# Nanobody variants against alkylmercury lyase

A binder at this site on a Mycobacteriales alkylmercury lyase faces mixed chemistry: aliphatic and aromatic side chains, many on helices, lie beside carboxylates and loop backbone. Covering such a surface displaces water from polar and nonpolar groups alike. Every structure and binding outcome here is a computed prediction, not a measurement.

Target sequence: MTAIDEKTLAYLLSPSRSGLDPSLFVPLLRLLAEGEPVTIAELATASGRSENTVRRGLSSVPDAEYDDDGRILGLALTLRPTPHRFTVAGRQLYTWCALDTLFFPALIGKAATIESTSPDSGISVRVTTGTDGTITSVQPDTAVLSLLIPDHDGPVRSSFCNQVHYFASREEAQPWLDAHPDGEVLDIEAAHRVGAAVASSMLAQADTADLDSVTQDAYSAP

Starting nanobody: EVQLVESGGGLVQPGGSLTLSCAASGSFIFLATMAWYRQAPGKKRELVAGISARGTADYADSVKGRFTISRDNAKNSVYLQMNSLRAEDTAVYYCAVIFRFYFYLEHWGQGTLVTVSS

Modelled complex:
């Protein structure tokens, strides 16, 4: 029995240990999509949470990016360049991984243009979405997306996000698959179904958390 | 929206066996951790067993060696085989799906009652 399995499962099942609550994450995405760094106070106001709650949430994502003034530059959606260009409302941003590009448009509520370069060959994959996140074009139409889910503790960005790529074809992705026996390669339609389901769940849980928070925190029983 | 439907609960004698099933809807289920929790009357909900997206399983000490969790990603389903049942296993059993990265999503079923009665 390895200690990794016990530590990994405890990490995966504990809701209080990592990850940004959807009621913080959705407002953060929407603020970042405006193309400017985001202050803790702005996120607190947009989410209806205290600054302390925001700071605690952000501390659970150690890969979050900040400027010298402590403003948020990126958490999954980022102002810092990556291979995944994500243009929304006329503003060019970036994502940490390819899968992000497929579910952020629905969370932001804006049409997006995605241009991502594959890791080794540098071949461009282009995707466009409507305001609801529906895919409107894919070039090349053979494009695929890789996934690798970590099974143990580790930095989310380096262990997961950096392995989630667009490839121009399954043939281009084959060397990656050979190097990652626990990996998956999805066509863009299947990857989009995954992203759409994540976005839908996130929006539902963001709405529920907002209601519960307002009811519990703001008002005493009558 | 993710829907989780548990089945397989019921009345069983001590030493008996039951298999719980949970069918989940949703395209991301194969990426998620699936788990069984239980809540006995007057007690807090507790983890019974969990299984990662890659099939790594773990169990509460009280059920190790008696219970087995498994999943079928083609069916988006998770199962709990319960053997050598005891009165203290009486509880409502809940299926959970947990999707965790830089954000956290959790979904719960409505529960299925298991009664172990001598």
């Amino acid at each position: 029995m390895t200690a990794i399995d016990e530590k990994t499962l405890a990490y995966l099942l504990s809701p209080s240990r990592s990850g940004l609550d959807p009621s913080l994450f959705v407002p953060l995405l929407r603020l970042l999509a405006e193309g400017e760094p985001v202050t803790i106070a702005e996120l607190a106001t947009a989410s209806g949470r205290s600054e302390n709650t925001v700071r605690r949430g952000l501390s659970s994502v150690p890969d979050a990016e900040y400027d010298d003034d402590g403003r948020i530059l990126g958490l999954a959606l980022t102002l810092r360049p990556t291979p995944h260009r994500f243009t929304v409302a006329g503003r060019q941003l970036y994502t940490w991984c390819a899968l992000d590009t497929l579910f952020f448009p629905a969370l932001i509520g804006k049409a997006a243009t995605i241009e991502s370069t594959s890791p080794d060959s540098g071949i461009s994959v282009r995707v466009t979405t409507g305001t609801d996140g529906t895919i409107t074009s894919v070039q090349p139409d053979t494009a695929v997306l890789s996934l690798l889910i970590p099974d143990h503790d580790g930095p989310v960005r380096s262990s997961f996000c950096n392995q989630v790529h667009y490839f121009a074809s399954r043939e281009e992705a084959q060397p990656w698959l050979d190097a990652h026996p626990d990996g998956e390669v999805l066509d863009i339609e299947a990857a989009h179904r995954v992203g759409a389901a994540v976005a839908s769940s996130m929006l539902a849980q963001a709405d529920t958390a907002d209601l519960d928070s307002v009811t519990q925190d703001a008002y005493s029983a009558p | 929206e993710v829907q989780l439907v548990e089945s397989g609960g019921g009345l069983v004698q001590p030493g008996g066996s039951l298999t719980l099933s949970c069918a989940a809807s949703g395209s991301f289920i194969f990426l998620a951790t699936m788990a069984w929790y239980r809540q006995a009357p007057g007690k807090k909900r507790e983890l019974v067993a969990g299984i990662s997206a890659r099939g790594t399983a773990d169990y509460a000490d009280s059920v190790k060696g008696r219970f087995t969790i498994s999943r079928d990603n083609a069916k988006n389903s998770v199962y709990l085989q319960m053997n050598s049942l005891r009165a203290e296993d009486t509880a409502v059993y809940y299926c959970a799906v947990i999707f965790r990265f830089y954000f956290y999503l959790e979904h719960w079923g409505q529960g299925t009652l298991v009664t172990v009665s001598s």

Numbering is sequential along each chain rather than by an antibody scheme, and residues belong to the binder unless marked as the target's. Each variant is built on the running best, initially the starting nanobody.

1. Y104E is predicted to be a large loss for binding. In CDR3, Y104 rests against target P15, whereas the variant cannot be placed reliably on the target. Glutamate probably makes a poor substitute for an aromatic face against a proline ring.

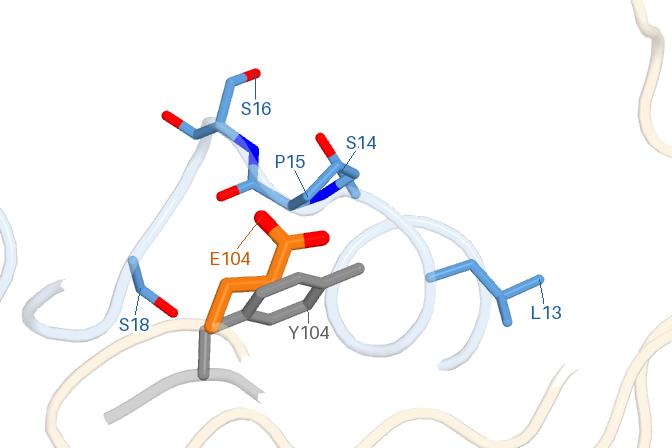
Y104E overlaid on the earlier pose near target S14, P15 and S18, with the old side chain gray, the new one orange and target residues blue. Dashes in these pictures mark polar contacts in a single prediction; the description keeps to bonds found in a majority of the models.

2. With R100Y+Y102Q, the binder is expected to bind the target much less readily. In CDR3, R100 hydrogen-bonds to target S18 and the backbone of target Y11 and S14. Y102 sits among target F25, V61, L75, A76, W96 and C161 and hydrogen-bonds to target D100. No dependable pose emerges, and either the lost guanidinium or the lost pocket-filling ring could be responsible.

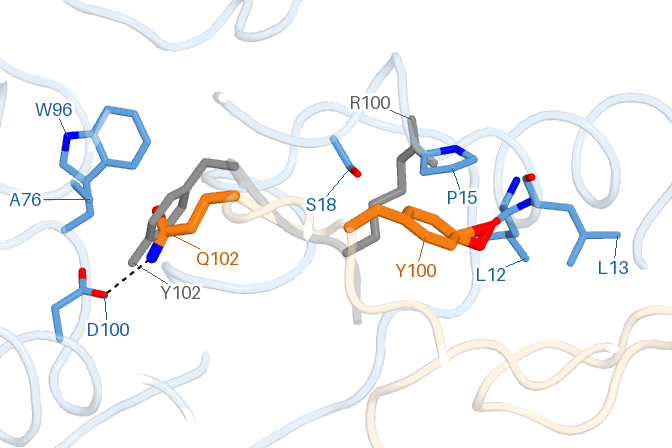
R100Y+Y102Q with target L12, S18, W96 and D100.

3. In terms of predicted binding, D58V+F99K is a large step backward from the running best. D58 in CDR2 contacts target L9, and F99 in CDR3 contacts target V198. The variant's placement is uncertain. A lysine charge beside valine may be costly, but its effect cannot be separated from that of D58V.

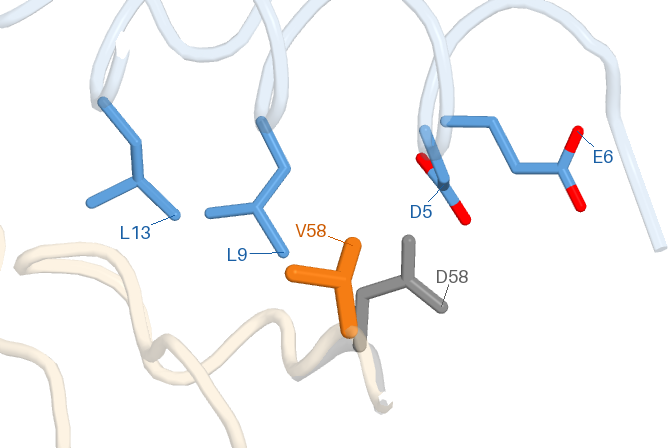
D58V overlaid on the earlier pose near target E6, L9 and L13.

4. F101Y is favorable for predicted binding. This CDR3 ring keeps its contacts with target V156 and F160 and adds target C161, while neighboring Y102 gains packing against target D100. The hydroxyl may extend the ring's reach without sacrificing its nonpolar contacts. F101Y is carried forward.

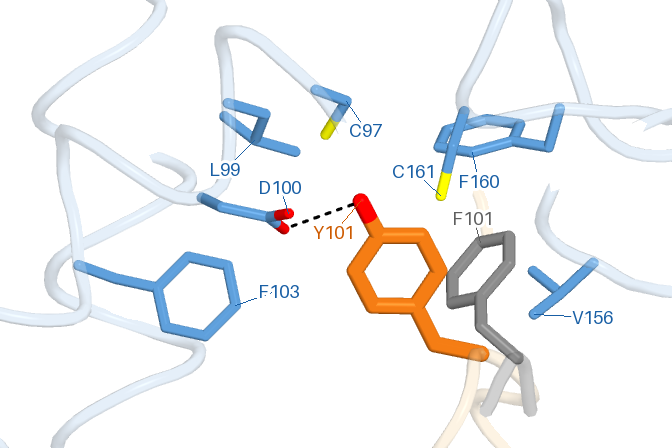
F101Y with target D100, V156, F160 and C161.

5. For F99L+L105V, the model indicates improved binding to the target. Both CDR3 side chains shrink: L99 only grazes target V198, and V105 retains target S201 and M202 but loses target Q205. Y104 trades its backbone hydrogen bond with target L20 for packing on target G19 and L20 and a hydrogen bond to target D21. Less bulk may let the loop settle differently, though neither mutation is tested alone. Both are carried forward.

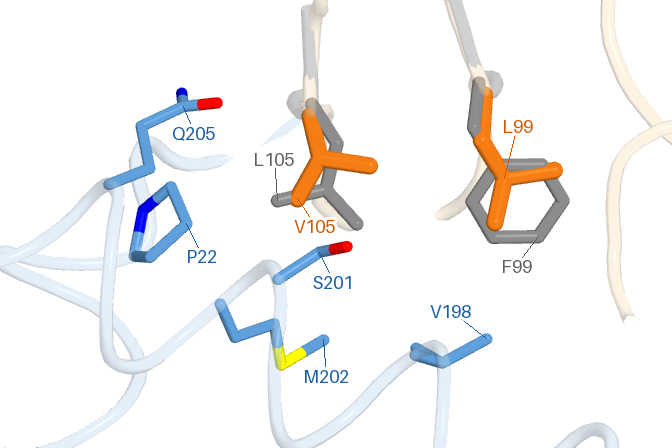
F99L+L105V with target V198, S201, M202 and Q205.

6. F30I+R100L is a predicted loss for binding. In CDR1, F30 spans target I149 and V194, while isoleucine reaches only the latter. R100 lies against target S18, whereas leucine merely brushes target L12, L13 and S18. Both replacements are shorter, so reduced reach at either position could explain the result.

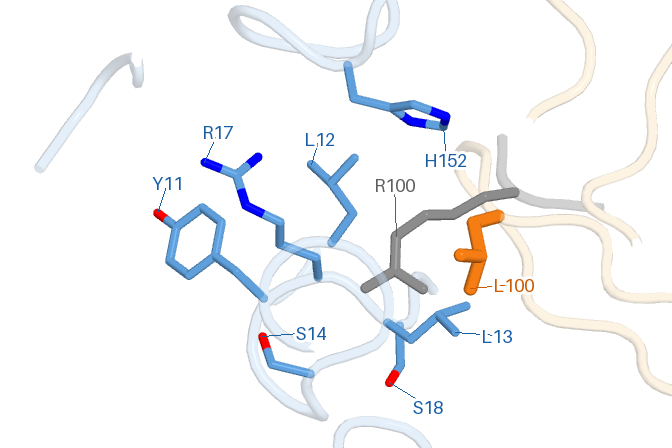
R100L with target L12, L13, S18 and H152.

7. With Y101L, the binder is expected to bind the target more readily. In the running best, Y101 contacts only target F160; leucine meets target P150, V156 and F160. R100 also gains a hydrogen bond to target H152, although T56 loses one to target D151. A branched aliphatic side chain seems to fit this nonpolar patch better than the ring does. L101 is carried forward.

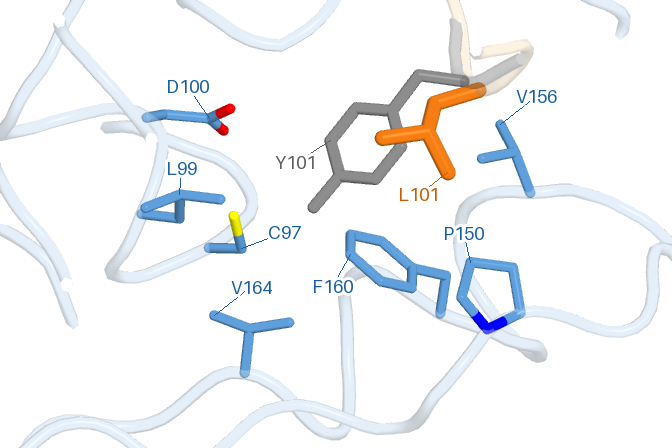
Y101L with target P150, V156 and F160.

8. In terms of computed binding, F28Y+R54L is a major step backward from the running best. F28 in CDR1 lies along target A197, V198 and S201. R54 in CDR2 forms a salt bridge with target D182 and a hydrogen bond to the backbone of target I149. The variant has no trustworthy pose. Leucine can make neither polar interaction, but the new hydroxyl at position 28 may also contribute.

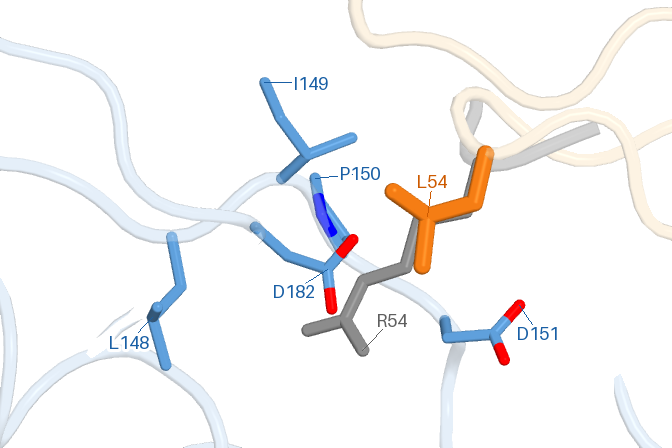
R54L overlaid on the earlier pose near target I149, D151 and D182.

9. Y102N is strongly unfavorable for predicted binding. Y102 fills a pocket lined by target F25, L75, A76, W96, F104 and C161 and hydrogen-bonds to target D100. The variant yields no reliable complex. Asparagine can form hydrogen bonds but is probably too short and polar for this space.

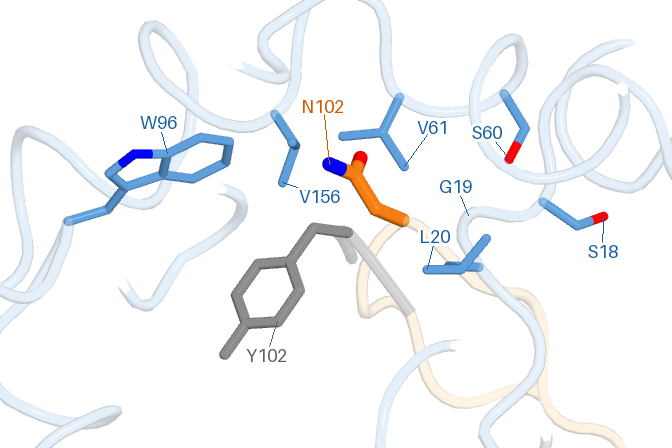
Y102N overlaid on the earlier pose near target L20, V61 and W96.

10. For G50T, the model indicates impaired binding to the target. G50 in CDR2 just brushes target L9, and threonine makes no consistent target contact. Meanwhile D58 loses its packing on target L9, and I98 on target L13. The added side chain may nudge this face of the binder away from the target helix.

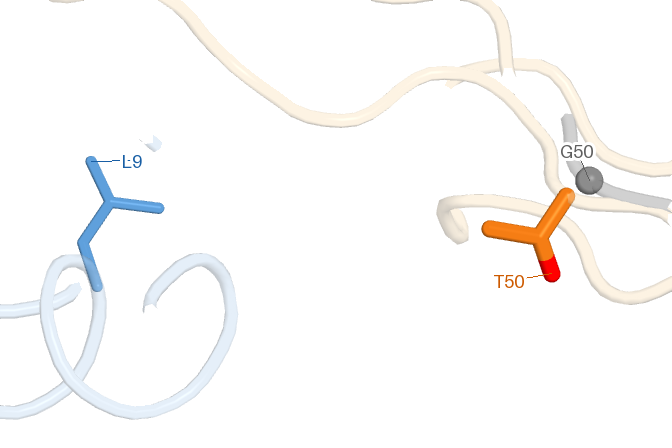
G50T with target L9.

11. A53L is a large loss for modeled binding. In CDR2, A53 lightly touches target I149 and P150, and leucine packs against the former. However, F30 and R54 lose their packing on target I149, and L31 loses target P150. The larger residue appears to gain its contact by displacing its neighbors.

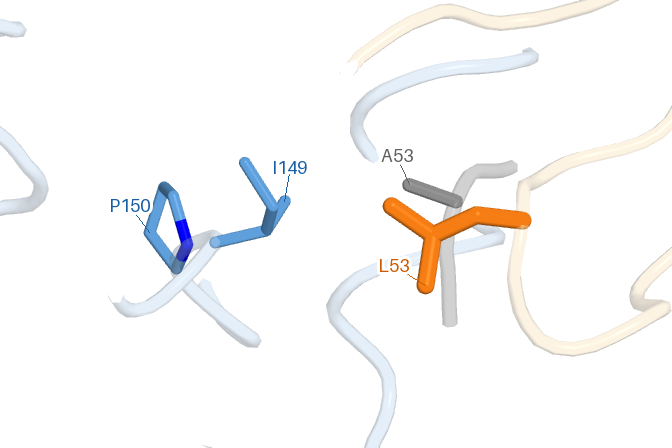
A53L with target I149 and P150.

12. With R100G+L101F, the binder is predicted to bind the target less readily. R100 hydrogen-bonds to target H152 and the backbone of target L12 and R17; glycine offers only a backbone hydrogen bond to target H152. F101 keeps leucine's partners and adds target H152. Losing the arginine is a plausible cause, but the earlier variants at position 101 suggest that phenylalanine could share the blame.

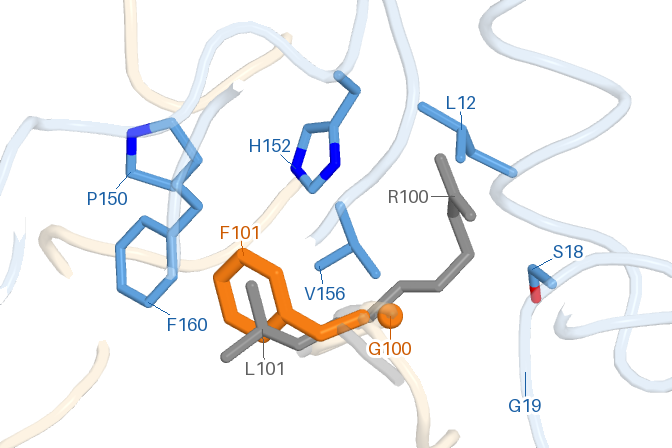
R100G+L101F with target L12, P150, H152 and F160.

13. In terms of predicted binding, L31S falls far behind the running best. L31 in CDR1 nestles against target L147 and P150, and the serine variant cannot be positioned with confidence. A small polar side chain presumably leaves this hydrophobic patch poorly covered.

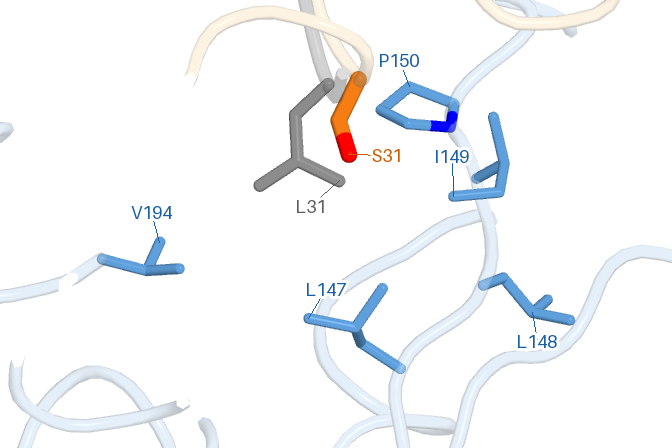
L31S overlaid on the earlier pose near target L147, I149 and P150.

14. Y104F is unfavorable for computed binding. Both residues share a backbone hydrogen bond with target L20, but the packing shifts from target S18 to target G19, L20 and D21. The hydrogen bond from this position's backbone to target Q205 disappears, and R100 loses target H152. The hydroxyl has no evident partner in the running best, so its effect may be indirect.

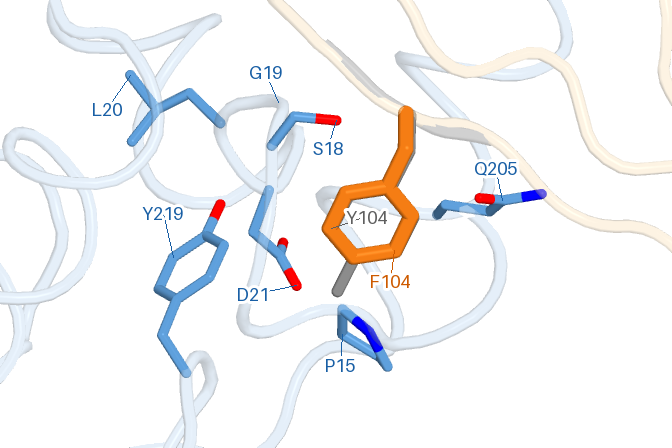
Y104F with target S18, L20, D21 and Q205.

15. For L101S, the model indicates severely impaired binding to the target. L101 covers target P150, V156 and F160, whereas the variant finds no convincing pose. Serine likely lacks the nonpolar bulk that leucine, tyrosine and phenylalanine all supply here.

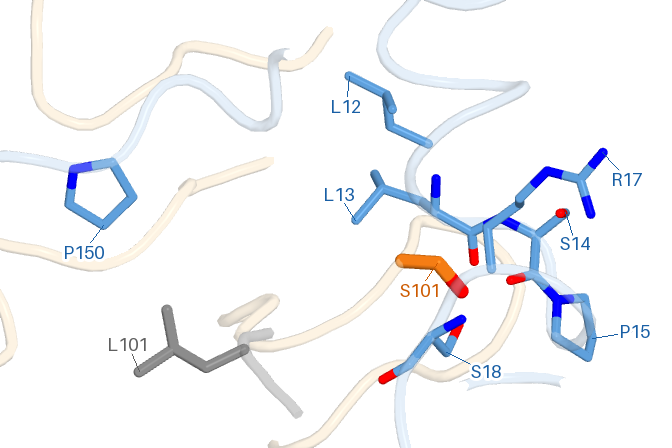
L101S overlaid on the earlier pose near target L12, S18 and P150.

16. Y104R is expected to be a large loss for binding. Y104 lies against target S18, with its backbone hydrogen-bonded to target L20 and Q205. The variant's contacts cannot be assigned reliably. Since either charge fares much worse here and phenylalanine costs less, the position seems to prefer a neutral aromatic ring.

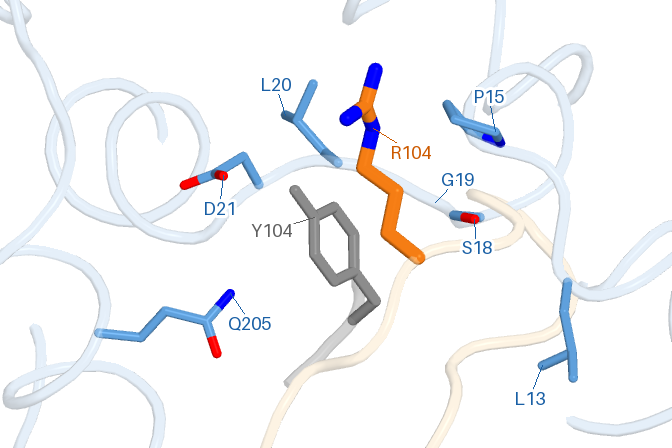
Y104R overlaid on the earlier pose near target S18, L20 and D21.

17. With I98D, the binder is predicted to bind the target far less readily. I98 in CDR3 meets target L13, and the variant gives no well-defined complex. Burying a carboxylate against leucine would probably cost hydration with nothing in return.

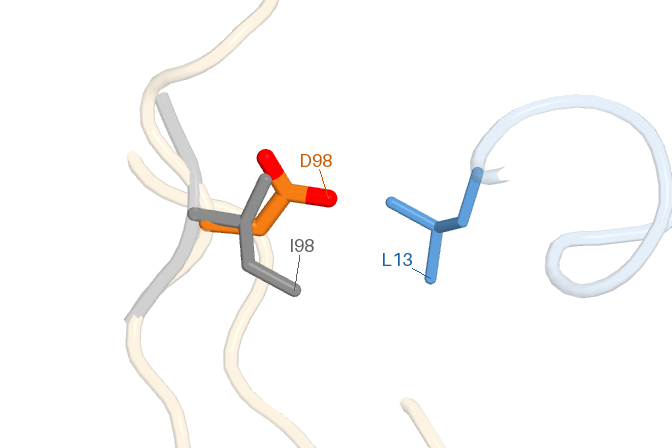
I98D overlaid on the earlier pose near target L13.

18. In terms of modeled binding, Y102W is a large step backward from the running best. Tyrosine combines packing in the pocket around target W96 with a hydrogen bond to target D100. The variant's placement is unresolved, but the indole may be too wide and lacks the hydroxyl. Together with Y102N, this suggests a pocket selective for both size and chemistry.

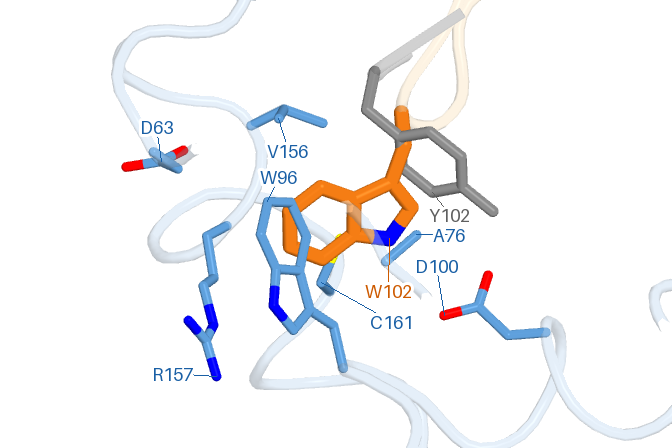
Y102W overlaid on the earlier pose near target A76, W96 and D100.

The best design overall is the starting nanobody with F99L+Y101L+L105V applied after F101Y, a net change of F99L+F101L+L105V. Its predicted binding is far better than the start's, and its interface is modeled with confidence.

Final nanobody: EVQLVESGGGLVQPGGSLTLSCAASGSFIFLATMAWYRQAPGKKRELVAGISARGTADYADSVKGRFTISRDNAKNSVYLQMNSLRAEDTAVYYCAVILRLYFYVEHWGQGTLVTVSS

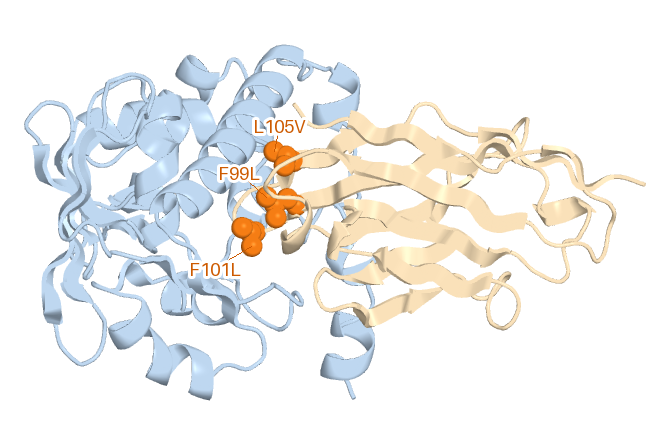
The final complex, with the target pale blue, the binder pale orange and side chains that differ from the start as orange spheres.

The predictions favor an interface centered on CDR3. Y102 fills the pocket beside target W96 and D100, L101 covers target P150, V156 and F160, and Y104 lies along the target loop at S18 and L20. Hydrophobic I98 and L31 cover target L13 and L147 respectively, while F28, F30 and F103 meet the target helix running through V194 and M202. Leucine at 99 and valine at 105 are favored as a pair. R54 and R100 supply polar links to target backbone and side chains, though both are changed only in double mutants. The predictions argue against charge at 104, aspartate at 98, serine at 31 or 101, asparagine or tryptophan at 102, and added bulk at 50 or 53.